An exposed cysteine, the second residue of a Cys-Cys-Met-Cys motif, marks one end of the binding site on Glutaredoxin-C11, a protein of flowering plants. From there the site runs across a largely helical surface, nonpolar in the middle and bordered by charged side chains.

Target sequence: MERIRDLSSKKAAVIFTKSSCCMCHSIKTLFYELGASPAIHELDKDPEGREMERALRALGSSNPAVPAVFVGGRYIGSAKDIISFHVDGSLKQMLKDAKAIWL

Starting binder, a minibinder of 65 residues: SDEEEIKEIIEFYEELKEALPYLKKNNKDEELKKQFKKIVKNFADYLRKKGLDELADELLKEIEE

Predicted structure:
Amino acid sequence: MERIRDLSSKKAAVIFTKSSCCMCHSIKTLFYELGASPAIHELDKDPEGREMERALRALGSSNPAVPAVFVGGRYIGSAKDIISFHVDGSLKQMLKDAKAIWL
Amino acid sequence: SDEEEIKEIIEFYEELKEALPYLKKNNKDEELKKQFKKIVKNFADYLRKKGLDELADELLKEIEE
């Protein structure tokens, strides 16, 4: 948990991913299309990845552990949440508010 | 497992299909529509690599409507 807090606070947008995750590439692409440059942390390349995955799954309740998206140092959801926020425009506003994008 | 991977693929596929009506209804920002179409096309490419071409075709048809 402390490693997640440390990593998730380092940039305005942070995404925890796994190489095997089918949704993660789509979510990363969305952030780049919005003009954000999120920090990407691949759990399968981190020696603490299994513990981090367990903690992220607990944080997201019924969500998958990845993708795990943090904006402004706060967990905002996984793929389903991000898609929902995108289509009503609130994701873009969250990114603006956190200074992750400049529009 | 392969079964859990397929389940995740189907869930995300359905999530993308379910999001499209809300985007069409709230379409004052054309950039949101372009960005959504980009991630749909990205995921359709992934579906084809997995041999799920019919799902990819259906998803791409949905964003044209």
């Amino acid at each position: 948990m402390e490693r997640i807090r440390d990593l998730s606070s380092k940039k305005a947008a942070v995404i925890f991913t796994k190489s095997s995750c089918c949704m993660c590439h789509s979510i990363k692409t969305l952030f780049y299309e919005l003009g954000a440059s999120p920090a990407i942390h691949e759990l399968d390349k981190d020696p603490e990845g299994r513990e981090m995955e367990r903690a992220l799954r607990a944080l997201g309740s019924s969500n998958p552990a990845v993708p795990a998206v943090f904006v402004g140092g706060r967990y905002i959801g996984s793929a389903k949440d991000i898609i929902s926020f995108h289509v009503d425009g609130s994701l873009k506003q969250m990114l603006k508010d956190a200074k992750a994008i400049w529009l | 497992s392969d079964e859990e991977e397929i389940k995740e693929i189907i869930e995300f596929y359905e999530e993308l299909k379910e999001a499209l009506p809300y985007l069409k209804k709230n379409n004052k920002d054309e950039e949101l529509k372009k960005q959504f179409k980009k991630i749909v096309k990205n995921f359709a490419d992934y579906l084809r690599k997995k041999g799920l071409d019919e799902l990819a075709d259906e998803l791409l048809k949905e964003i044209e409507e």

All structures and binding outcomes here are computed predictions, not measurements. The binder meets the target with two helices. Each trial makes its substitutions in the running best, which at first is the starting binder.

## Trial 1: Asn42→Thr

The Asn42→Thr form of the binder is predicted to grip the target just as tightly as the starting design. Asn42, on the second helix, hydrogen-bonds to the target's His25, whereas the shorter, branched threonine rests against His25 and Ser26. Binder Ile39 also reaches target Ile83. The added packing may offset the lost bond, and the running best is unchanged.

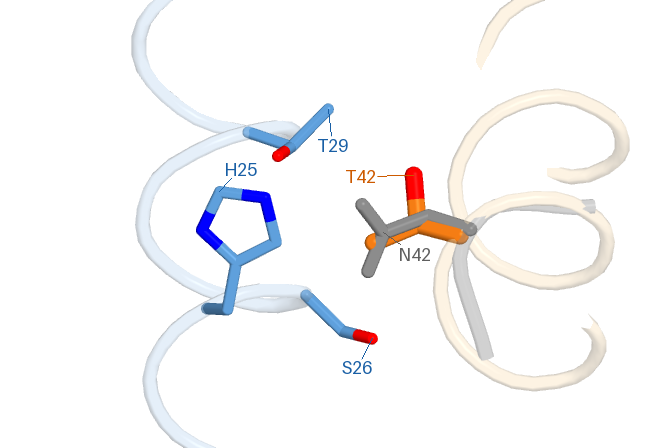
Asn42→Thr beside target His25, Ser26 and Thr29, with the old side chain in gray, the new one in orange and the target's residues in blue. Dashes in these pictures mark polar contacts in a single prediction; the text follows the consensus of the predictions, so the two can differ.

## Trial 2: Phe12→Glu

The binder bearing Phe12→Glu is modelled to stick to the target as well as the running best. The ring, on the first helix, lies against target Met23, Ser26 and Ala79. Glutamate instead touches Cys21 and Met23 and hydrogen-bonds to the backbone of Cys22 and Met23, at the start of a helix, where a negative charge is often welcome.

The binder shifts, giving up packing on target Cys22, Ile83 and Val87 while forming salt bridges to Lys18 and Arg57. The tie thus seems to reflect a different way of docking, and phenylalanine stays.

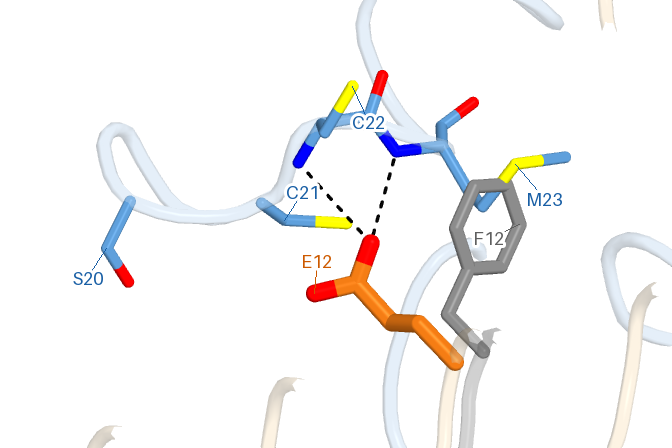
Phe12→Glu near target Ser20, Cys21, Cys22 and Met23, with the old binder laid onto the new pose.

## Trial 3: Ile9→Gln

With Ile9→Gln in place, predicted binding is far weaker than for the running best. Ile9, on the first helix, touches the target's Cys22, but the glutamine variant finds no dependable binding position. A polar amide may suit this spot poorly, either against the cysteine or between the binder's own helices. Isoleucine is retained.

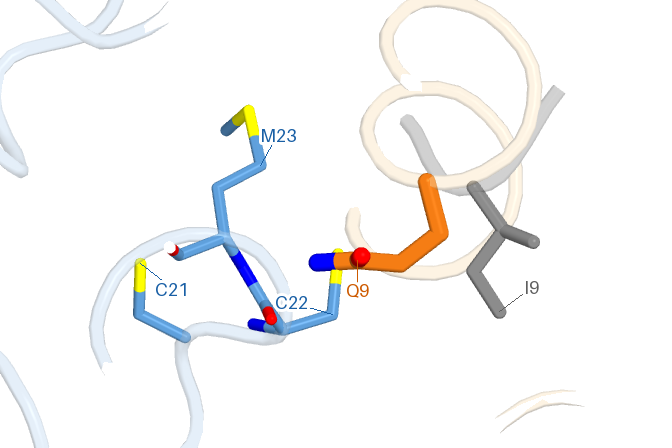
Ile9→Gln near target Cys21, Cys22 and Met23, with the variant laid onto the earlier design's pose.

## Trial 4: Ile9→Leu

Ile9→Leu in the binder is expected to leave affinity for the target intact. Leucine meets target Cys22 just as isoleucine does. Set beside the glutamine result, this suggests that nonpolar character matters more here than where the side chain branches. The running best stays as it is.

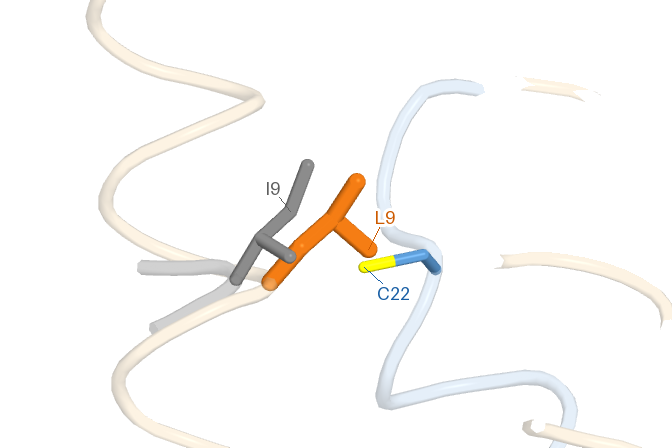
Ile9→Leu beside target Cys22.

## Trial 5: Tyr22→Val/Leu23→Trp/Leu32→Glu

The Tyr22→Val/Leu23→Trp/Leu32→Glu form is predicted to grip the target far less tightly. The new valine and tryptophan, on the first helix, both lie against target Val87. On the second helix, Leu32 fits against target His86 and Gly89 and makes a backbone hydrogen bond to His86; glutamate trades all this for a salt bridge to Lys92. An exposed ion pair may be poor compensation for a close fit, although no single substitution can be blamed. None is kept.

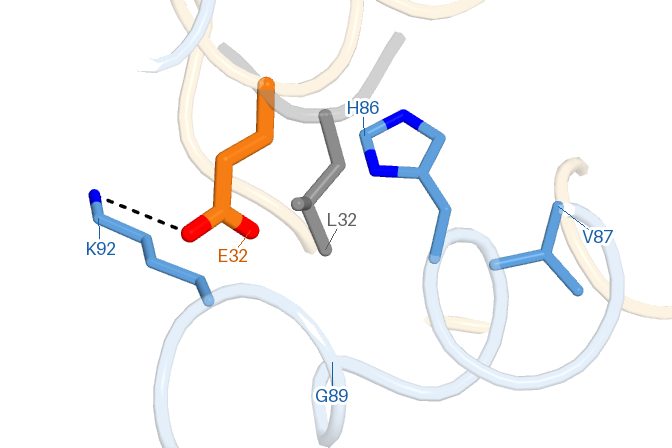
Leu32→Glu among target His86, Val87, Gly89 and Lys92.

## Trial 6: Phe43→Met

The binder bearing Phe43→Met is computed to stick far worse than the running best. Phe43, on the second helix, only grazes target Cys22 and Ser26, and methionine settles against Met23. Elsewhere, binder Phe12, Leu32 and Phe36 lose contact with target Ser26, Gly89 and His86 respectively, though binder Gln35 gains some contacts. So large an effect from so light a contact suggests that the rigid ring braces the surrounding interface. Phenylalanine remains.

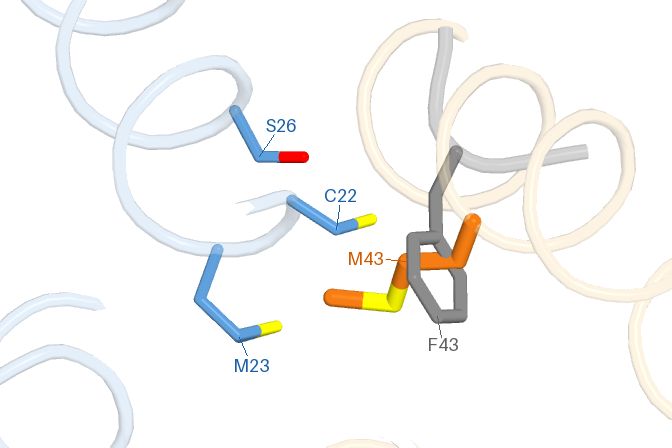
Phe43→Met near target Cys22, Met23 and Ser26.

## Trial 7: Leu32→Tyr

With Leu32→Tyr in place, modelled binding is weaker than for the running best. Tyrosine preserves both the backbone hydrogen bond to target His86 and the packing against His86 and Gly89. At the far end, binder Ile9 leaves target Cys22 and binder Glu8 meets Met23. The larger ring may nudge the whole binder, but the contacts offer no clear explanation. Leucine stays.

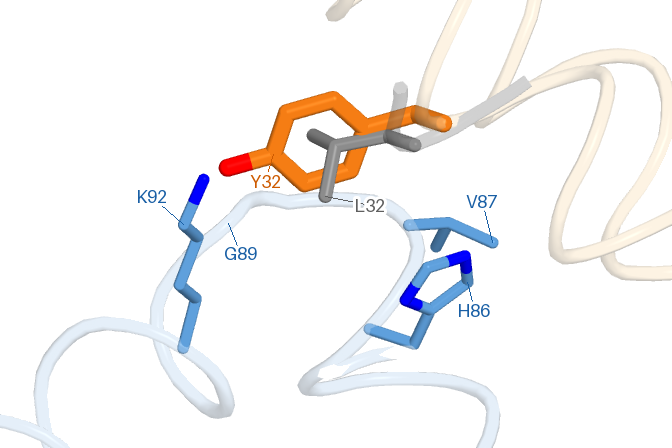
Leu32→Tyr among target His86, Val87, Gly89 and Lys92.

## Trial 8: Lys38→Arg

Lys38→Arg in the binder is expected to lower affinity for the target. Either side chain reaches from the second helix to form a salt bridge with target Glu33, so charge pairing does not explain the decline. The binder gains contacts at target Ile83 and Ser84 and loses others at Cys22, Ser26 and Gly89, perhaps adjusting to the broader guanidinium group. Lysine is retained.

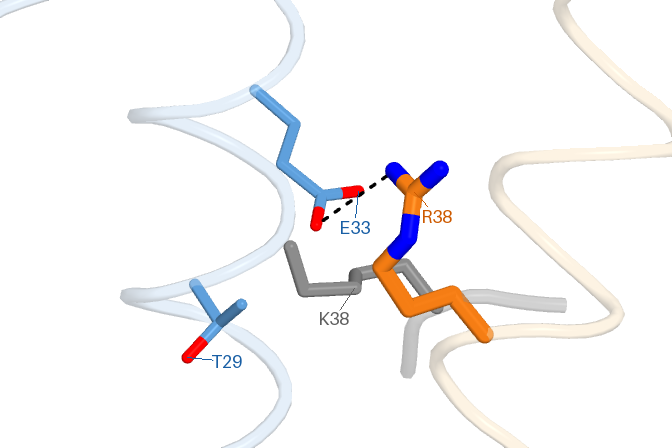
Lys38→Arg beside target Thr29 and Glu33.

## Trial 9: Tyr46→Gln

The Tyr46→Gln form is predicted to grip the target more tightly. Tyr46, late in the second helix, touches target Cys22, while the slimmer, more flexible glutamine lies against both Cys22 and His25. Binder Glu8, Phe12 and Glu15 now reach target Pro64, Ile27 and Ile83 respectively, although binder Ile9 parts from Cys22. Removing the bulky ring plausibly lets the helices settle more snugly. This variant becomes the running best.

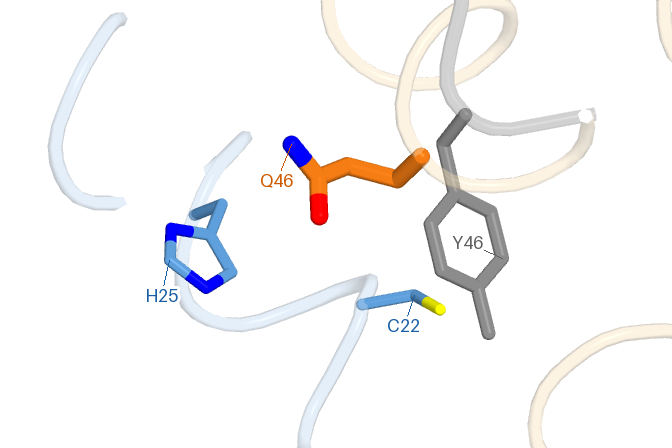
Tyr46→Gln beside target Cys22 and His25.

## Trial 10: Ala19→Gly/Ile39→Ala/Phe43→Met

The binder bearing Ala19→Gly/Ile39→Ala/Phe43→Met is predicted to stick far worse than the running best. No reliable complex emerges. In the running best, Ala19 on the first helix skims target Ile83 and Val87, Ile39 covers Ser26, Thr29 and Leu30, and Phe43 now rests on Cys22 and Met23. Alanine at position 39 removes central nonpolar bulk, and glycine tends to loosen a helix. Phe43→Met was already costly alone, so the share of the others is unknown. All are discarded.

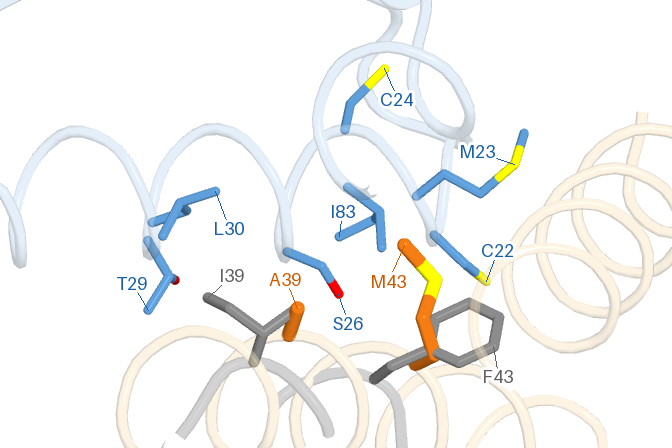
Ile39→Ala/Phe43→Met near target Cys22, Met23, Ser26, Thr29 and Leu30, with the variant laid onto the earlier design's pose.

## Trial 11: Glu8→Met/Ala19→Asp/Leu32→Phe

With Glu8→Met/Ala19→Asp/Leu32→Phe in place, computed binding is far weaker than for the running best. The variant's placement is too uncertain to read contacts from. Methionine replaces a side chain that touches target Pro64, aspartate would bring a charge close to the nonpolar Ile83 and Val87, and phenylalanine would put a ring beside His86, where tyrosine fared poorly. Any of these could contribute, and none is carried forward.

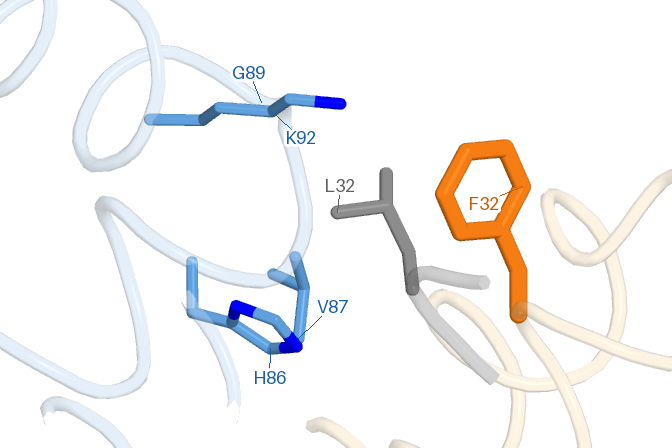
Leu32→Phe among target His86, Val87, Gly89 and Lys92, with the variant laid onto the earlier design's pose.

## Trial 12: Glu4→Trp/Leu16→Met/Ala19→Phe

Glu4→Trp/Leu16→Met/Ala19→Phe in the binder is expected to lower affinity sharply. Phe19 spreads over target Ile83, Ser84 and Val87, but Met16 fails to maintain leucine's contact with Ile83, and Trp4 finds no lasting partner where glutamate brushed Arg57. Binder Glu15 also loses its hold on target Ile83 and Ser84. The new ring may displace its neighbours on the first helix, though its effect is not isolated. The running best stands.

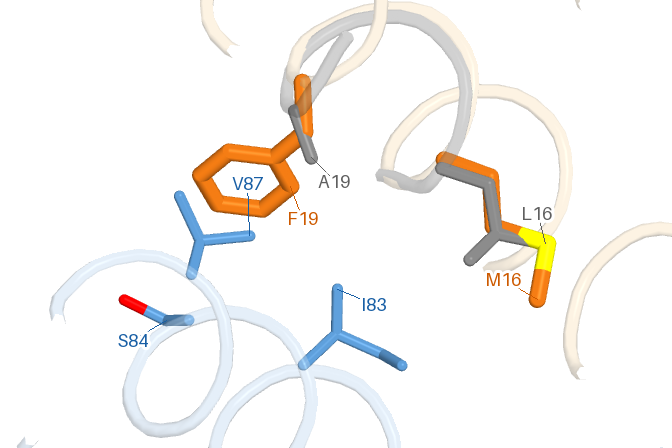
Ala19→Phe/Leu16→Met beside target Ile83, Ser84 and Val87.

## Trial 13: Asn42→Thr with Gln46 present

The Asn42→Thr form of the running best is modelled to grip the target just as tightly. In this background, Asn42 hydrogen-bonds to target Ser26 and Thr29. Threonine again substitutes packing on His25 and Ser26, while binder Ile39 picks up a backbone hydrogen bond to Ser26. The repeated tie suggests that either small polar side chain serves. Asparagine stays.

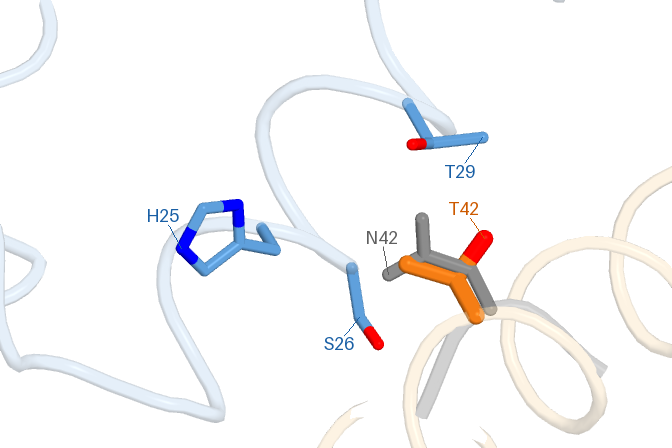
Asn42→Thr beside target His25, Ser26 and Thr29.

## Trial 14: Glu8→Asn/Gln35→Val/Phe36→Leu

The binder bearing Glu8→Asn/Gln35→Val/Phe36→Leu is predicted to stick better than the running best. Asn8 keeps glutamate's contact with target Pro64 and adds Met23. On the second helix, Val35 retains glutamine's contacts with target Leu34 and His86 and adds Glu33, while Leu36 rests on His86 where phenylalanine touched Val87. Compact aliphatic groups may fit well around His86, and a neutral amide may suit Met23 better than a charge, but the credit cannot be divided. All three enter the new running best.

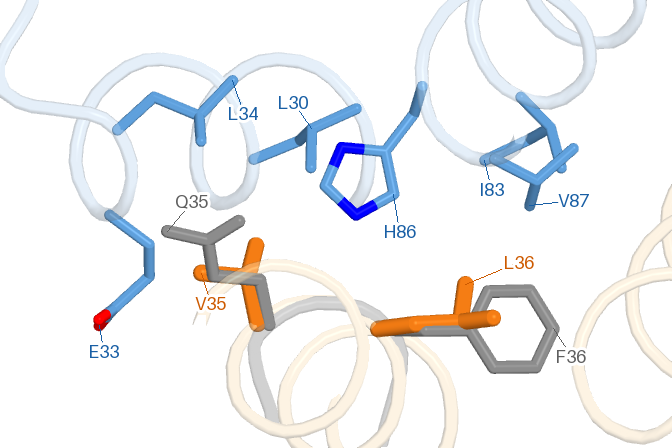
Gln35→Val/Phe36→Leu near target Leu30, Glu33, Leu34, His86 and Val87.

## Trial 15: Ala19→Phe/Glu31→Thr/Lys38→Phe

With Ala19→Phe/Glu31→Thr/Lys38→Phe in place, predicted binding is far weaker than for the running best. Binder Glu31 and Lys38 give up their salt bridges to target Lys92 and Glu33, and the binder slides, bringing Thr31 to Leu30 and Glu33, and Phe38 to His25. Phe19 again covers target Ile83, Ser84 and Val87, while binder Glu4 and Asn8 lose their partners. The ion pairs may help fix the binder's position, though crowding by Phe19 could also drive the shift. The set is dropped.

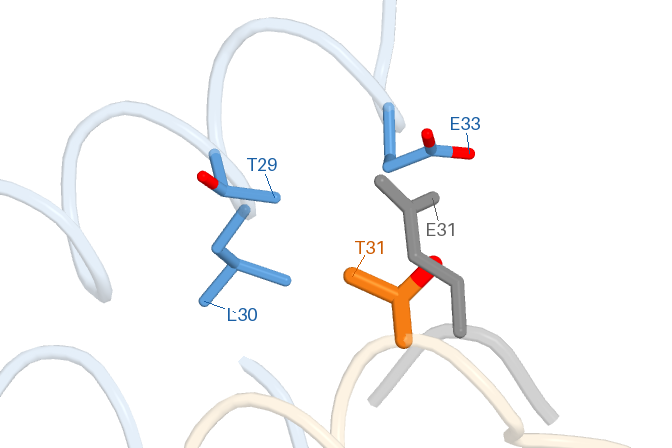
Glu31→Thr near target Thr29, Leu30 and Glu33, with the old binder laid onto the new pose.

## Trial 16: Glu5→Tyr/Leu32→Ala/Gln46→Lys

Glu5→Tyr/Leu32→Ala/Gln46→Lys in the binder is expected to lower affinity greatly. The modelled variant has no well-defined place on the target. Tyrosine adds bulk where Glu5 lightly touches target Ser20, alanine removes most of the side chain that meets His86, and lysine would set a positive charge beside Cys22 and His25. Their separate effects are unknown, and none is adopted.

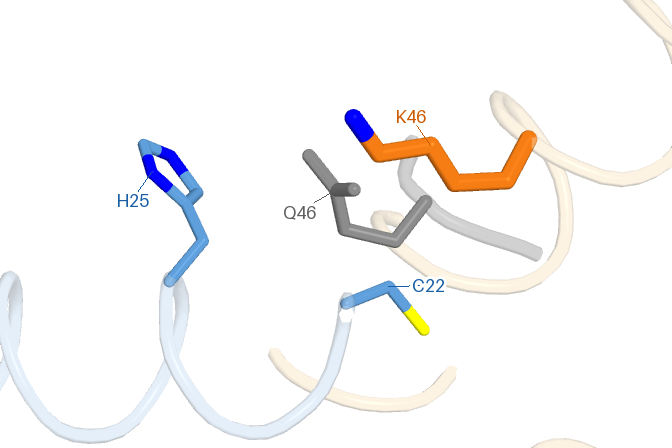
Gln46→Lys beside target Cys22 and His25, shown in close-up.

## What the target wants from a binder

The best design overall comes from trial 14 and carries Glu8→Asn/Gln35→Val/Phe36→Leu/Tyr46→Gln. It is predicted to bind far better than the starting binder, with a confidently modelled interface.

Final binder sequence: SDEEEIKNIIEFYEELKEALPYLKKNNKDEELKKVLKKIVKNFADQLRKKGLDELADELLKEIEE

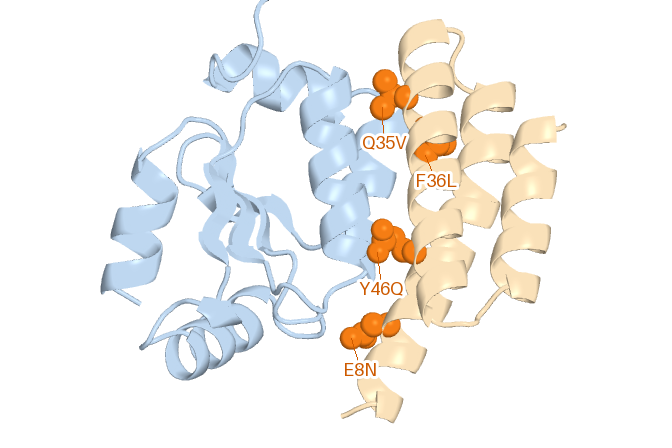
The final complex, with the target in pale blue, the binder in pale orange and the side chains that differ from the start as orange spheres.

At the cysteine end, the predictions favor binder Phe43 against target Cys22, Met23 and Ser26, and glutamine over tyrosine at position 46, beside His25. Position 42 accepts asparagine or threonine. Position 9 prefers isoleucine or leucine to glutamine, even though Ile9 is not among the final contacts.

Across the middle, binder Phe12, Leu16 and Ile39 cover the target's nonpolar Ile27, Ile83 and Leu30, although glutamate at position 12 ties in a different pose. Around target His86, the predictions favor compact aliphatic side chains: Leu32, and Val35 with Leu36, a pair tested only together with Asn8. At the rim, binder Glu4, Glu11, Glu31 and Lys38 pair with target Arg57, Lys80, Lys92 and Glu33 respectively.

The clearest things to avoid in the binder are glutamine at 9, methionine at 43, tyrosine at 32 and arginine at 38, each predicted to weaken binding on its own. Replacing Ala19 or removing the rim charges also looks unfavorable, though that evidence comes only from combined substitutions.